# Side-chain replacements in a minibinder for a YbjN domain-containing protein

The target was a YbjN domain-containing protein from Methylococcales.

Target sequence: MPYLTQLHDNLDKASDQHTALSSVFDEFANFVKDCIQAPSIANHSITAALHLDQGLFTTTFAGRTVSFVFTSSLEKSGNLLGDVKCYLKKNFPDPKQIEFGGFTFDEKGYTNINIPNSNETIHIANDLGTLLMALHFIHESLSI

Starting binder: NNFHFKTKKQIEKARKVIEKMQPSIEKLKKLAQSGDPKIREAAKDLLEAFIEVKKKRLREIENE

Here is the predicted structure of the unmutated complex.
């Protein structure tokens, strides 16, 4: 029964890892939403909606709705990573979702994205880097 | 006591969020005194946003 025991342990590990990654995504989404709803930023007319039970955070700016879609994915190490994909919703001529960006992160919130001109990685940590990363993808959607 | 375990954990999480924000607040304060008016204005807007988020997290602590 070693295979059955190993499979059970692997699934228990994955379940715990997903819970931790989901908490990091929830923190990311709540922090960004709170920042863009602050009075000094709200004049830029960025709105946000949370559907965290679906791993979804959406923003609307300049008539463009961006979806930040979280899932957990297995890397070759055997650990889960958080995987966020950014989609632009286009409604005309036909409804479609266009993937245009994304990032991965670990349970501690370290991403695969570096600060421009630096070896320092962006850490999801309720800081300026976290907010600027989200605003970057919102801005990139204007070019899609 | 066990019935409030999540409340104690939630308070500690909020305190850690506030701690994580502080270095960015200090950086934004410096940028808000920049000689470049565009940087100064943007930094002041971001600083106000971070201060509002910090206040919201503090209220969450006080209400628990």
């Amino acid at each position: 029964m070693p295979y059955l025991t190993q499979l059970h342990d692997n699934l228990d590990k994955a379940s715990d890892q997903h819970t931790a990654l989901s908490s990091v995504f929830d923190e990311f989404a709540n922090f960004v939403k709170d920042c863009i709803q602050a009075p000094s930023i709200a004049n830029h007319s960025i709105t946000a909606a949370l559907h965290l039970d679906q791993g979804l955070f959406t923003t609307t700016f300049a008539g463009r709705t961006v979806s930040f879609v979280f899932t957990s994915s297995l890397e070759k190490s055997g650990n889960l990573l958080g995987d966020v994909k950014c989609y632009l919703k286009k409604n005309f001529p036909d409804p479609k979702q266009i993937e245009f960006g994304g990032f991965t992160f670990d349970e501690k919130g370290y991403t695969n994205i570096n600060i421009p001109n630096s070896n320092e990685t962006i850490h999801i940590a309720n800081d300026l880097g976290t907010l600027l990363m989200a605003l970057h993808f919102i801005h990139e959607s204007l070019s899609i | 006591n066990n019935f409030h375990f999540k409340t104690k954990k939630q308070i500690e999480k909020a305190r850690k969020v506030i701690e994580k924000m502080q270095p960015s607040i200090e950086k934004l304060k410096k940028l808000a005194q920049s000689g470049d008016p565009k940087i100064r204005e943007a930094a002041k807007d971001l600083l106000e946003a971070f201060i509002e988020v910090k206040k919201k997290r503090l209220r969450e602590i006080e209400n628990e």

All structures here were computed rather than measured, so every effect on binding is a prediction.

## Trial 1: F50L

Upon the replacement F50L in the starting binder, the complex was predicted to form less readily. From the binder's second helix, F50 had rested against target F31, D127, L128 and L131, whereas leucine found no lasting partner. Binder M21 also lost target F31, and binder A49 lost its backbone hydrogen bond to target S40, although binder D45 gained packing there. Leucine was probably too small to span this largely hydrophobic patch. The starting design remained the current lead.

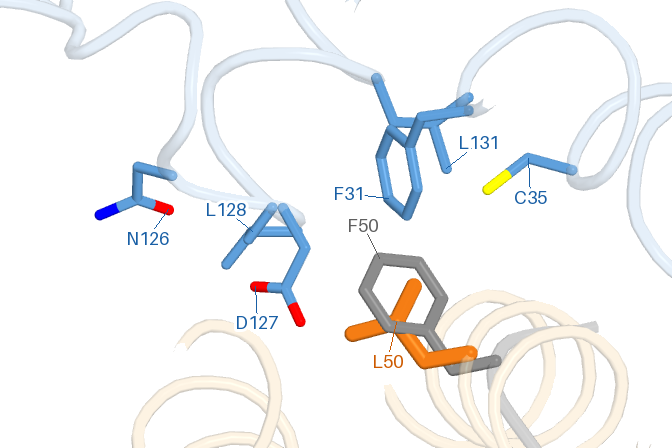
F50L, with the old side chain in gray, the new one in orange and target residues, including F31, D127, L128 and L131, in blue. The close-ups each come from a single predicted structure, whose polar contacts are dashed; the text goes by what most predictions agree on, which may be fewer bonds.

## Trial 2: E52F

For E52F, the computed call was better binding. The glutamate had only grazed target loop residues A38 and P39, while phenylalanine lay against both and reached target Q37. A ring plausibly suited the nonpolar alanine and proline better than a carboxylate, which is costly to remove from water.

Elsewhere, binder S24 gained a hydrogen bond to target D127 and binder D45 settled against target S40, while binder K20 and A49 lost their links to target A125 and S40, respectively. This variant became the current lead.

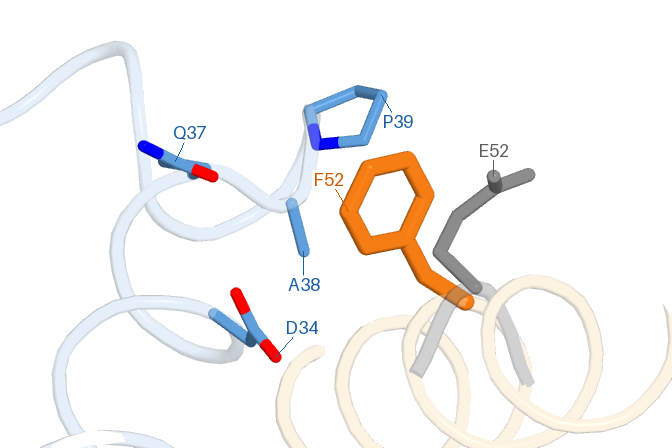
E52F beside target D34, Q37, A38 and P39.

## Trial 3: P37E

Once P37E was in the sequence, predicted affinity was essentially unchanged. Neither proline nor glutamate at this second-helix position kept in contact with the target, which may explain why such different residues were interchangeable. The current lead kept its proline.

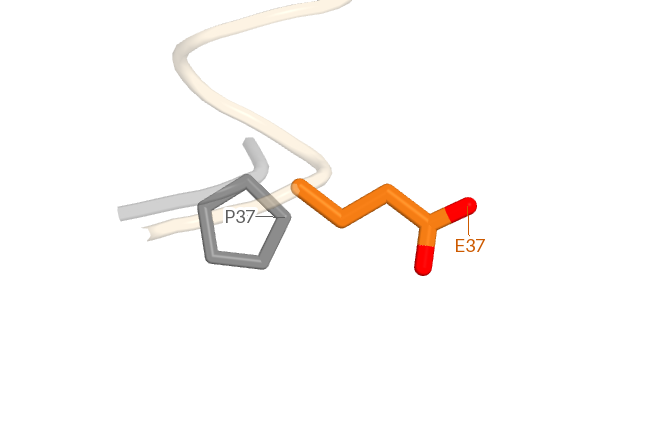
P37E, with no target residue near enough to be drawn.

## Trial 4: M21I

What M21I did to this binder was to leave its modelled affinity about the same. In the first helix, isoleucine touched target F31 and N126 just as methionine had, and binder F50 picked up contact with target L131. The site appeared to accept either a flexible or a branched hydrophobic residue of moderate size. The replacement was not carried forward.

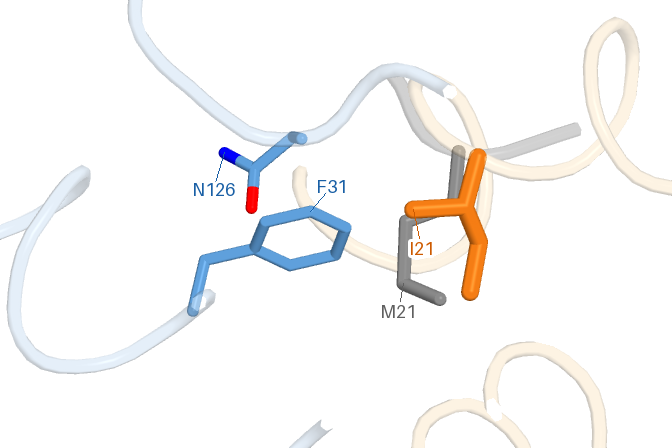
M21I with target F31 and N126.

## Trial 5: V17T, F50W and K56N

The predicted affinity of the variant with V17T, F50W and K56N seemed far lower than that of the current lead. It could not be placed reliably on the target, so only the former contacts offered clues. Binder V17 had touched target N126, binder F50 had met target F31, D127 and L128, and binder K56 had formed a salt bridge with target D34. Crowding by tryptophan or loss of the lysine's charge might have contributed, but the effects could not be separated. None of the replacements was kept.

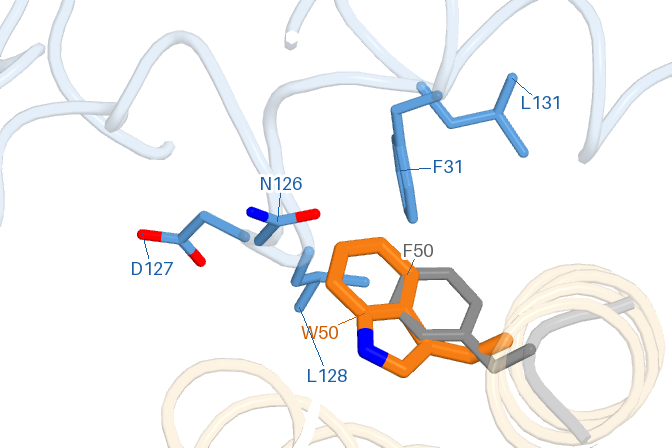
F50W among target F31, N126, D127, L128 and L131.

## Trial 6: V17S, K20T and A49R

Relative to the current lead, V17S, K20T and A49R together seemed to favor complex formation in the model. Binder A49 had scarcely reached the target, but arginine hydrogen-bonded to the backbone of target C35, I36, A38 and A42 and lay against A38 and S40. Here a target helix gives way to a loop, an arrangement that typically leaves carbonyl oxygens available to a donor such as arginine.

Binder S17 exchanged valine's packing for a hydrogen bond to target N126, which binder T20 touched as lysine had. Further hydrogen bonds joined binder K13 to target S23, binder D45 to target S40, and the backbones of binder M21 and target N126, although binder F52 lost target Q37. This trial alone could not apportion the gain, and all three replacements entered the current lead.

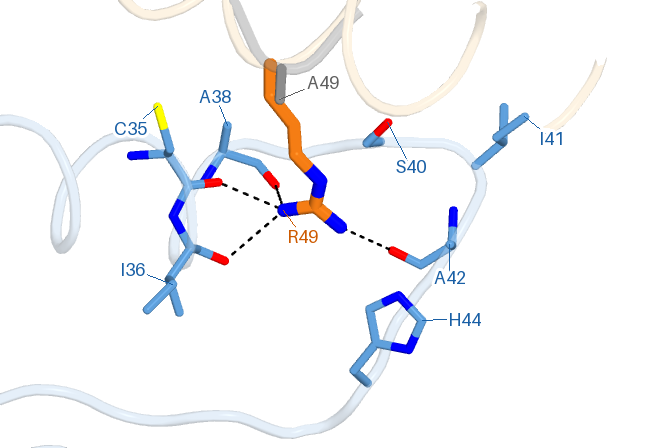
A49R with target C35, I36, A38, S40, I41, A42 and H44.

## Trial 7: E41K

Upon E41K, the complex was predicted to form about as readily as before. Glutamate and lysine alike only brushed target I41, so the reversed charge apparently had little to act on. The current lead stayed as it was.

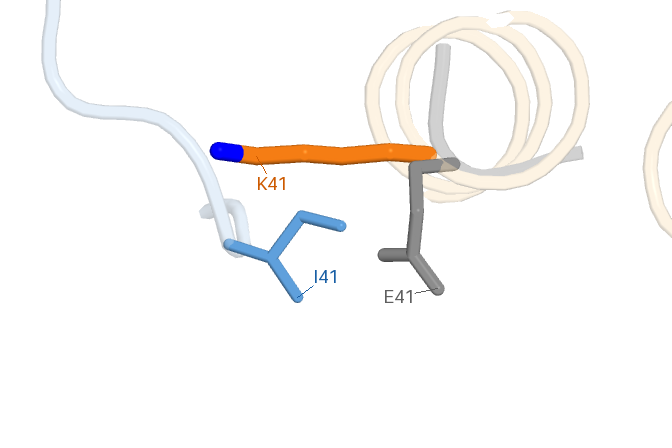
E41K near target I41.

## Trial 8: D45E

The call on D45E was worse predicted binding. Binder D45 had hydrogen-bonded to target S40 and the backbone of A42 while fitting against I41 and A42. Glutamate made only glancing contact with this loop, and hydrogen bonds from binder E48 to target S40 and from binder R49 to the target A38 backbone disappeared. Since the charge was conserved, the extra methylene probably spoiled a close geometric fit. Aspartate was retained.

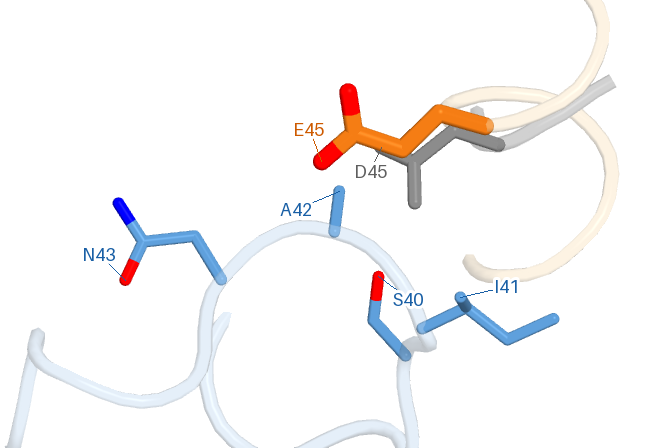
D45E beside target S40, I41, A42 and N43.

## Trial 9: R57M

Once R57M was in place, the expected affinity was far lower. Binder R57 had formed a salt bridge with target D34, and the variant yielded no dependable bound structure. Methionine offers a long chain without a positive charge, which suggested that the ion pair was what mattered. The current lead kept R57.

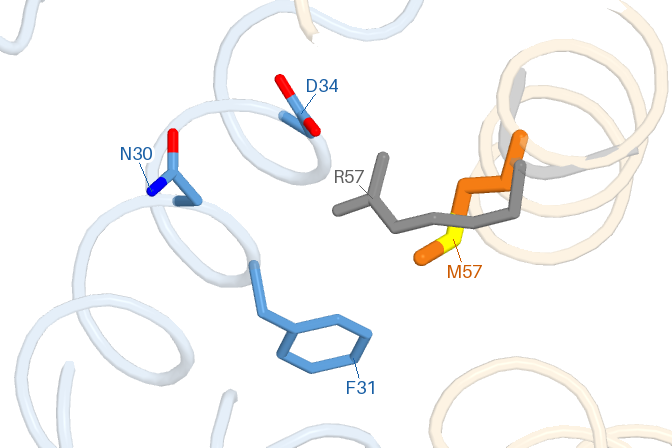
R57M, laid onto the earlier design's pose, with target N30, F31 and D34.

## Trial 10: D45I

The effect of D45I on this binder was to lower its predicted affinity sharply, leaving its position on the target uncertain. Isoleucine's branched hydrocarbon side chain could not supply the hydrogen bonds that aspartate had made to target S40 and the A42 backbone. As with glutamate, the likely difficulty was a mismatch with a site suited to a short polar group. The replacement was dropped.

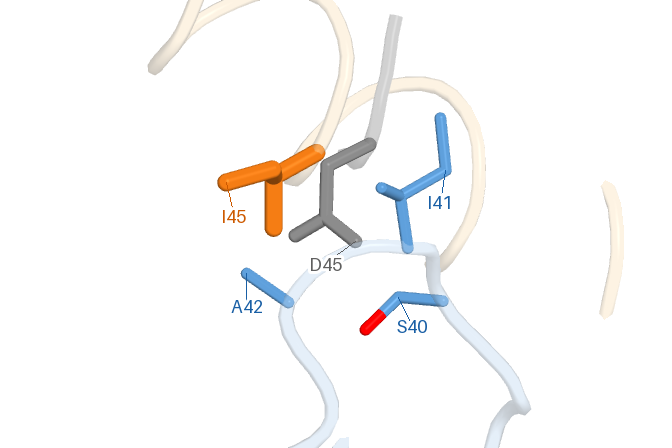
D45I with target S40, I41 and A42.

## Trial 11: M21Y, F52I and K56A

Compared with the current lead, the variant carrying M21Y, F52I and K56A appeared to have much lower computed affinity. No trustworthy arrangement of the complex emerged. Previously, binder M21 had lain against target F31 and N126, binder F52 had covered target A38 and P39, and binder K56 had paired with target D34. Tyrosine's bulk, the missing phenyl ring and the lost charge were all possible causes, and none was isolated. The current lead was unchanged.

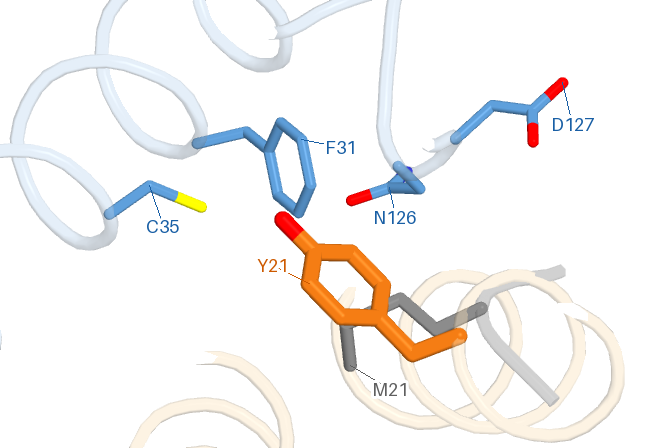
M21Y, superimposed on the earlier design's pose, with target F31, C35, N126 and D127.

## Trial 12: S17L

Relative to the current lead, S17L seemed to disfavor the modelled complex strongly. Leucine still touched target N126 but gave up serine's hydrogen bond, and the backbone bond between binder M21 and target N126 went too. Binder D45 lost its backbone bond to target S40 and its packing with target I41, and new contacts there from binder R49 and E48 did not compensate. The larger side chain may have displaced the first helix enough to disturb the second. Serine stayed.

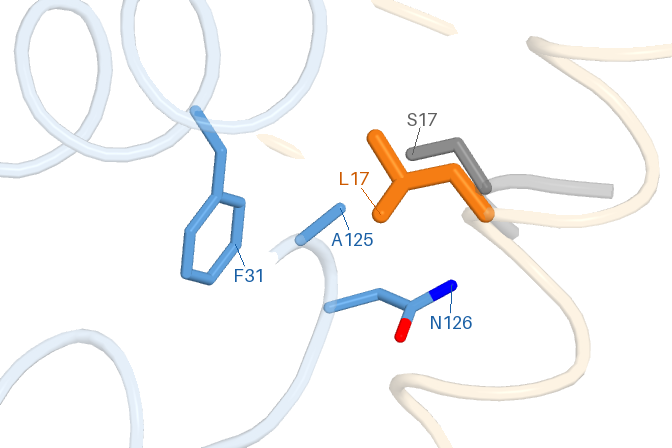
S17L near target F31, A125 and N126.

## Trial 13: T20N, D45Y and V53M

Upon introduction of T20N, D45Y and V53M, the complex was predicted to form far less readily, and its geometry was unresolved. In the current lead, binder T20 had touched target N126, binder D45 had bonded to the target's S40 loop, and binder V53 had nestled against target F31, D34 and C35. The earlier single replacements of the aspartate made D45Y a reasonable suspect, though the other two could also have contributed. All were discarded.

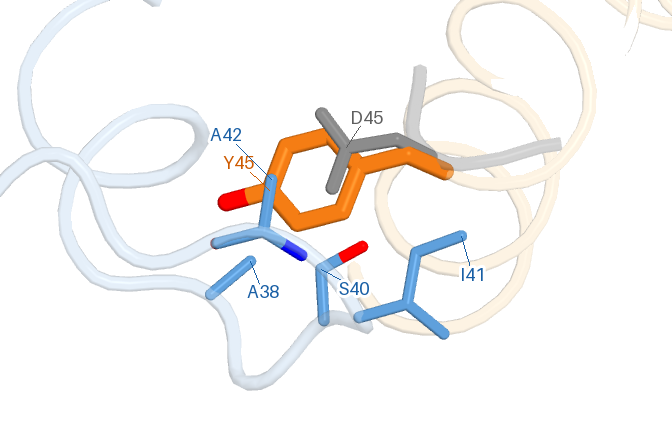
D45Y, placed on the earlier design's pose, with target A38, S40, I41 and A42.

## Trial 14: A32I, R49V and F52Y

For A32I, R49V and F52Y together, the computed call was worse binding. Binder position 32 had no persistent target contact before or after. Binder V49 touched target C35, A38 and I41 but lacked arginine's hydrogen bonds to the backbone. Binder Y52 preserved the contact with target A38 and P39 and added Q37, to which binder K56 now hydrogen-bonded.

Meanwhile, binder K13 lost its bond to target S23, and binder D45 lost part of its hold on target S40 and I41. Nonpolar packing was perhaps a poor substitute for the arginine network, although R49V was not tested alone. The set was not adopted.

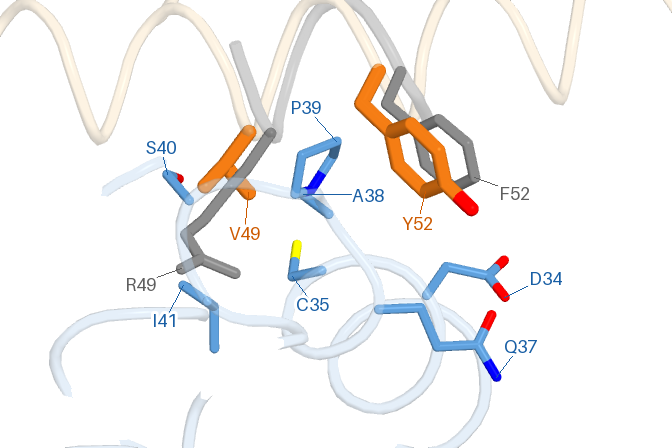
R49V and F52Y with target residues including C35, Q37, A38, P39 and I41.

## Trial 15: S17V

Once S17V had restored the starting residue, predicted affinity was lower. The hydrogen bond to target N126 reverted to simple packing. Binder M21 lost its backbone bond to that residue, binder K13 lost target S23 and binder D45 lost target I41, though binder F50 gained target L131. This reversal indicated that serine contributed in its own right, probably by being both small and able to hydrogen-bond. It remained in the current lead.

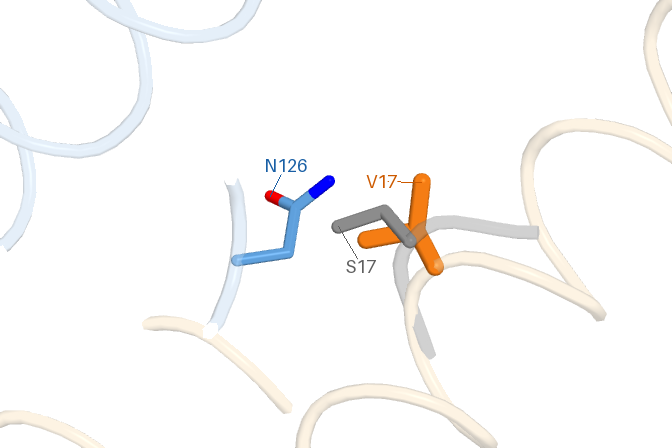
S17V beside target N126.

## Trial 16: R57V

What R57V did was to lower the binder's expected affinity greatly, with no convincing placement on the target. Valine, like methionine, could not reproduce arginine's salt bridge to target D34. Similar losses with two differently shaped neutral residues strengthened the inference that the charged group was needed. Arginine was again kept.

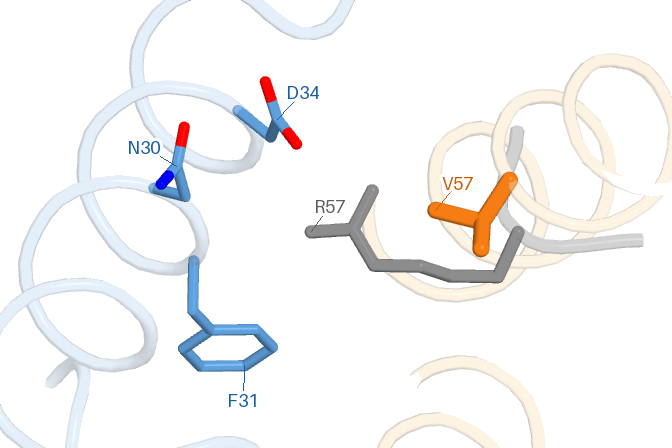
R57V, overlaid on the earlier design's pose, with target N30, F31 and D34.

## Trial 17: E48A, R49L and R57M

With E48A, R49L and R57M, modelled affinity seemed to fall far below that of the current lead, and no new contacts could be assigned with confidence. The replacements removed the groups that had bonded binder E48 to target S40 and I41, binder R49 to the nearby target backbone, and binder R57 to target D34. Because R57M alone had caused a large loss, the result said little about the other two. None was carried forward.

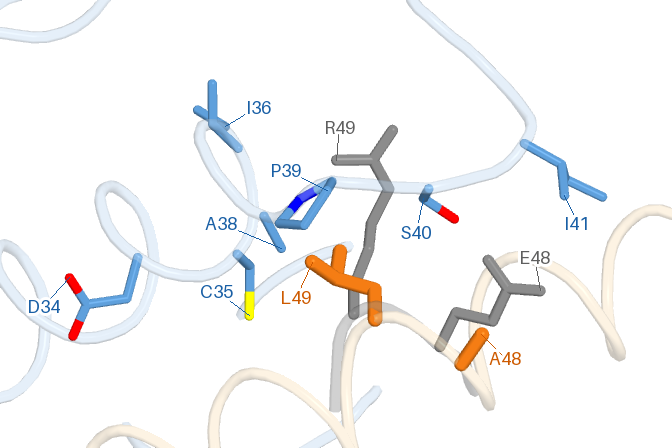
R49L and E48A, laid onto the earlier design's pose, with target residues including C35, I36, A38, S40 and I41.

## Trial 18: T20E

Relative to the current lead, T20E appeared to favor complex formation in the prediction. Threonine had simply rested against target N126, whereas glutamate hydrogen-bonded to it. A longer side chain ending in a strong acceptor presumably suited the asparagine better. Binder D45 lost its packing with target I41, but the variant still became the current lead.

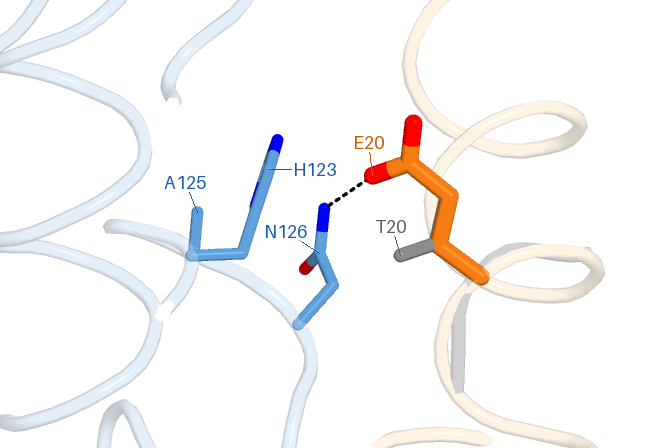
T20E with target H123, A125 and N126.

## The resulting design

The best design overall carried V17S, K20E, A49R and E52F, and its predicted binding was far better than that of the starting binder.

Final sequence: NNFHFKTKKQIEKARKSIEEMQPSIEKLKKLAQSGDPKIREAAKDLLERFIFVKKKRLREIENE

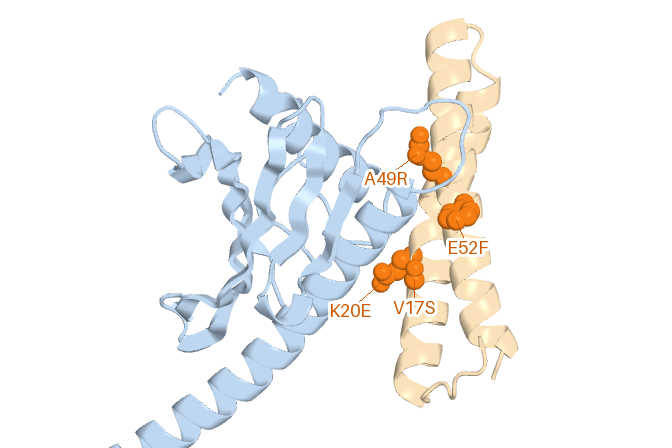
The whole final complex, with the target in pale blue, the binder in pale orange and side chains that differ from the start as orange spheres.

## What the target asked of a binder

On the binder's first helix, the predictions favored hydrogen-bonding partners for target N126: a small serine at position 17, in preference to valine or leucine, and glutamate at 20. Methionine and isoleucine served about equally at binder position 21, against target F31.

On the second helix, they favored phenylalanine at 50, facing target F31 and L128, and at 52, over target A38 and P39. The target loop around S40 was best matched by a short aspartate at binder position 45 and, on evidence from combined replacements only, arginine at 49. Target D34 called for binder R57. Binder V53 and K56 also contacted it, though neither was varied alone.

The changes to avoid, by these predictions, were shrinking binder F50 to leucine, lengthening binder D45 or making it nonpolar, placing a larger hydrophobic residue at binder position 17, and removing the charge of binder R57. The charge changes tried at binder positions 37 and 41, which had little or no target contact, brought no predicted benefit.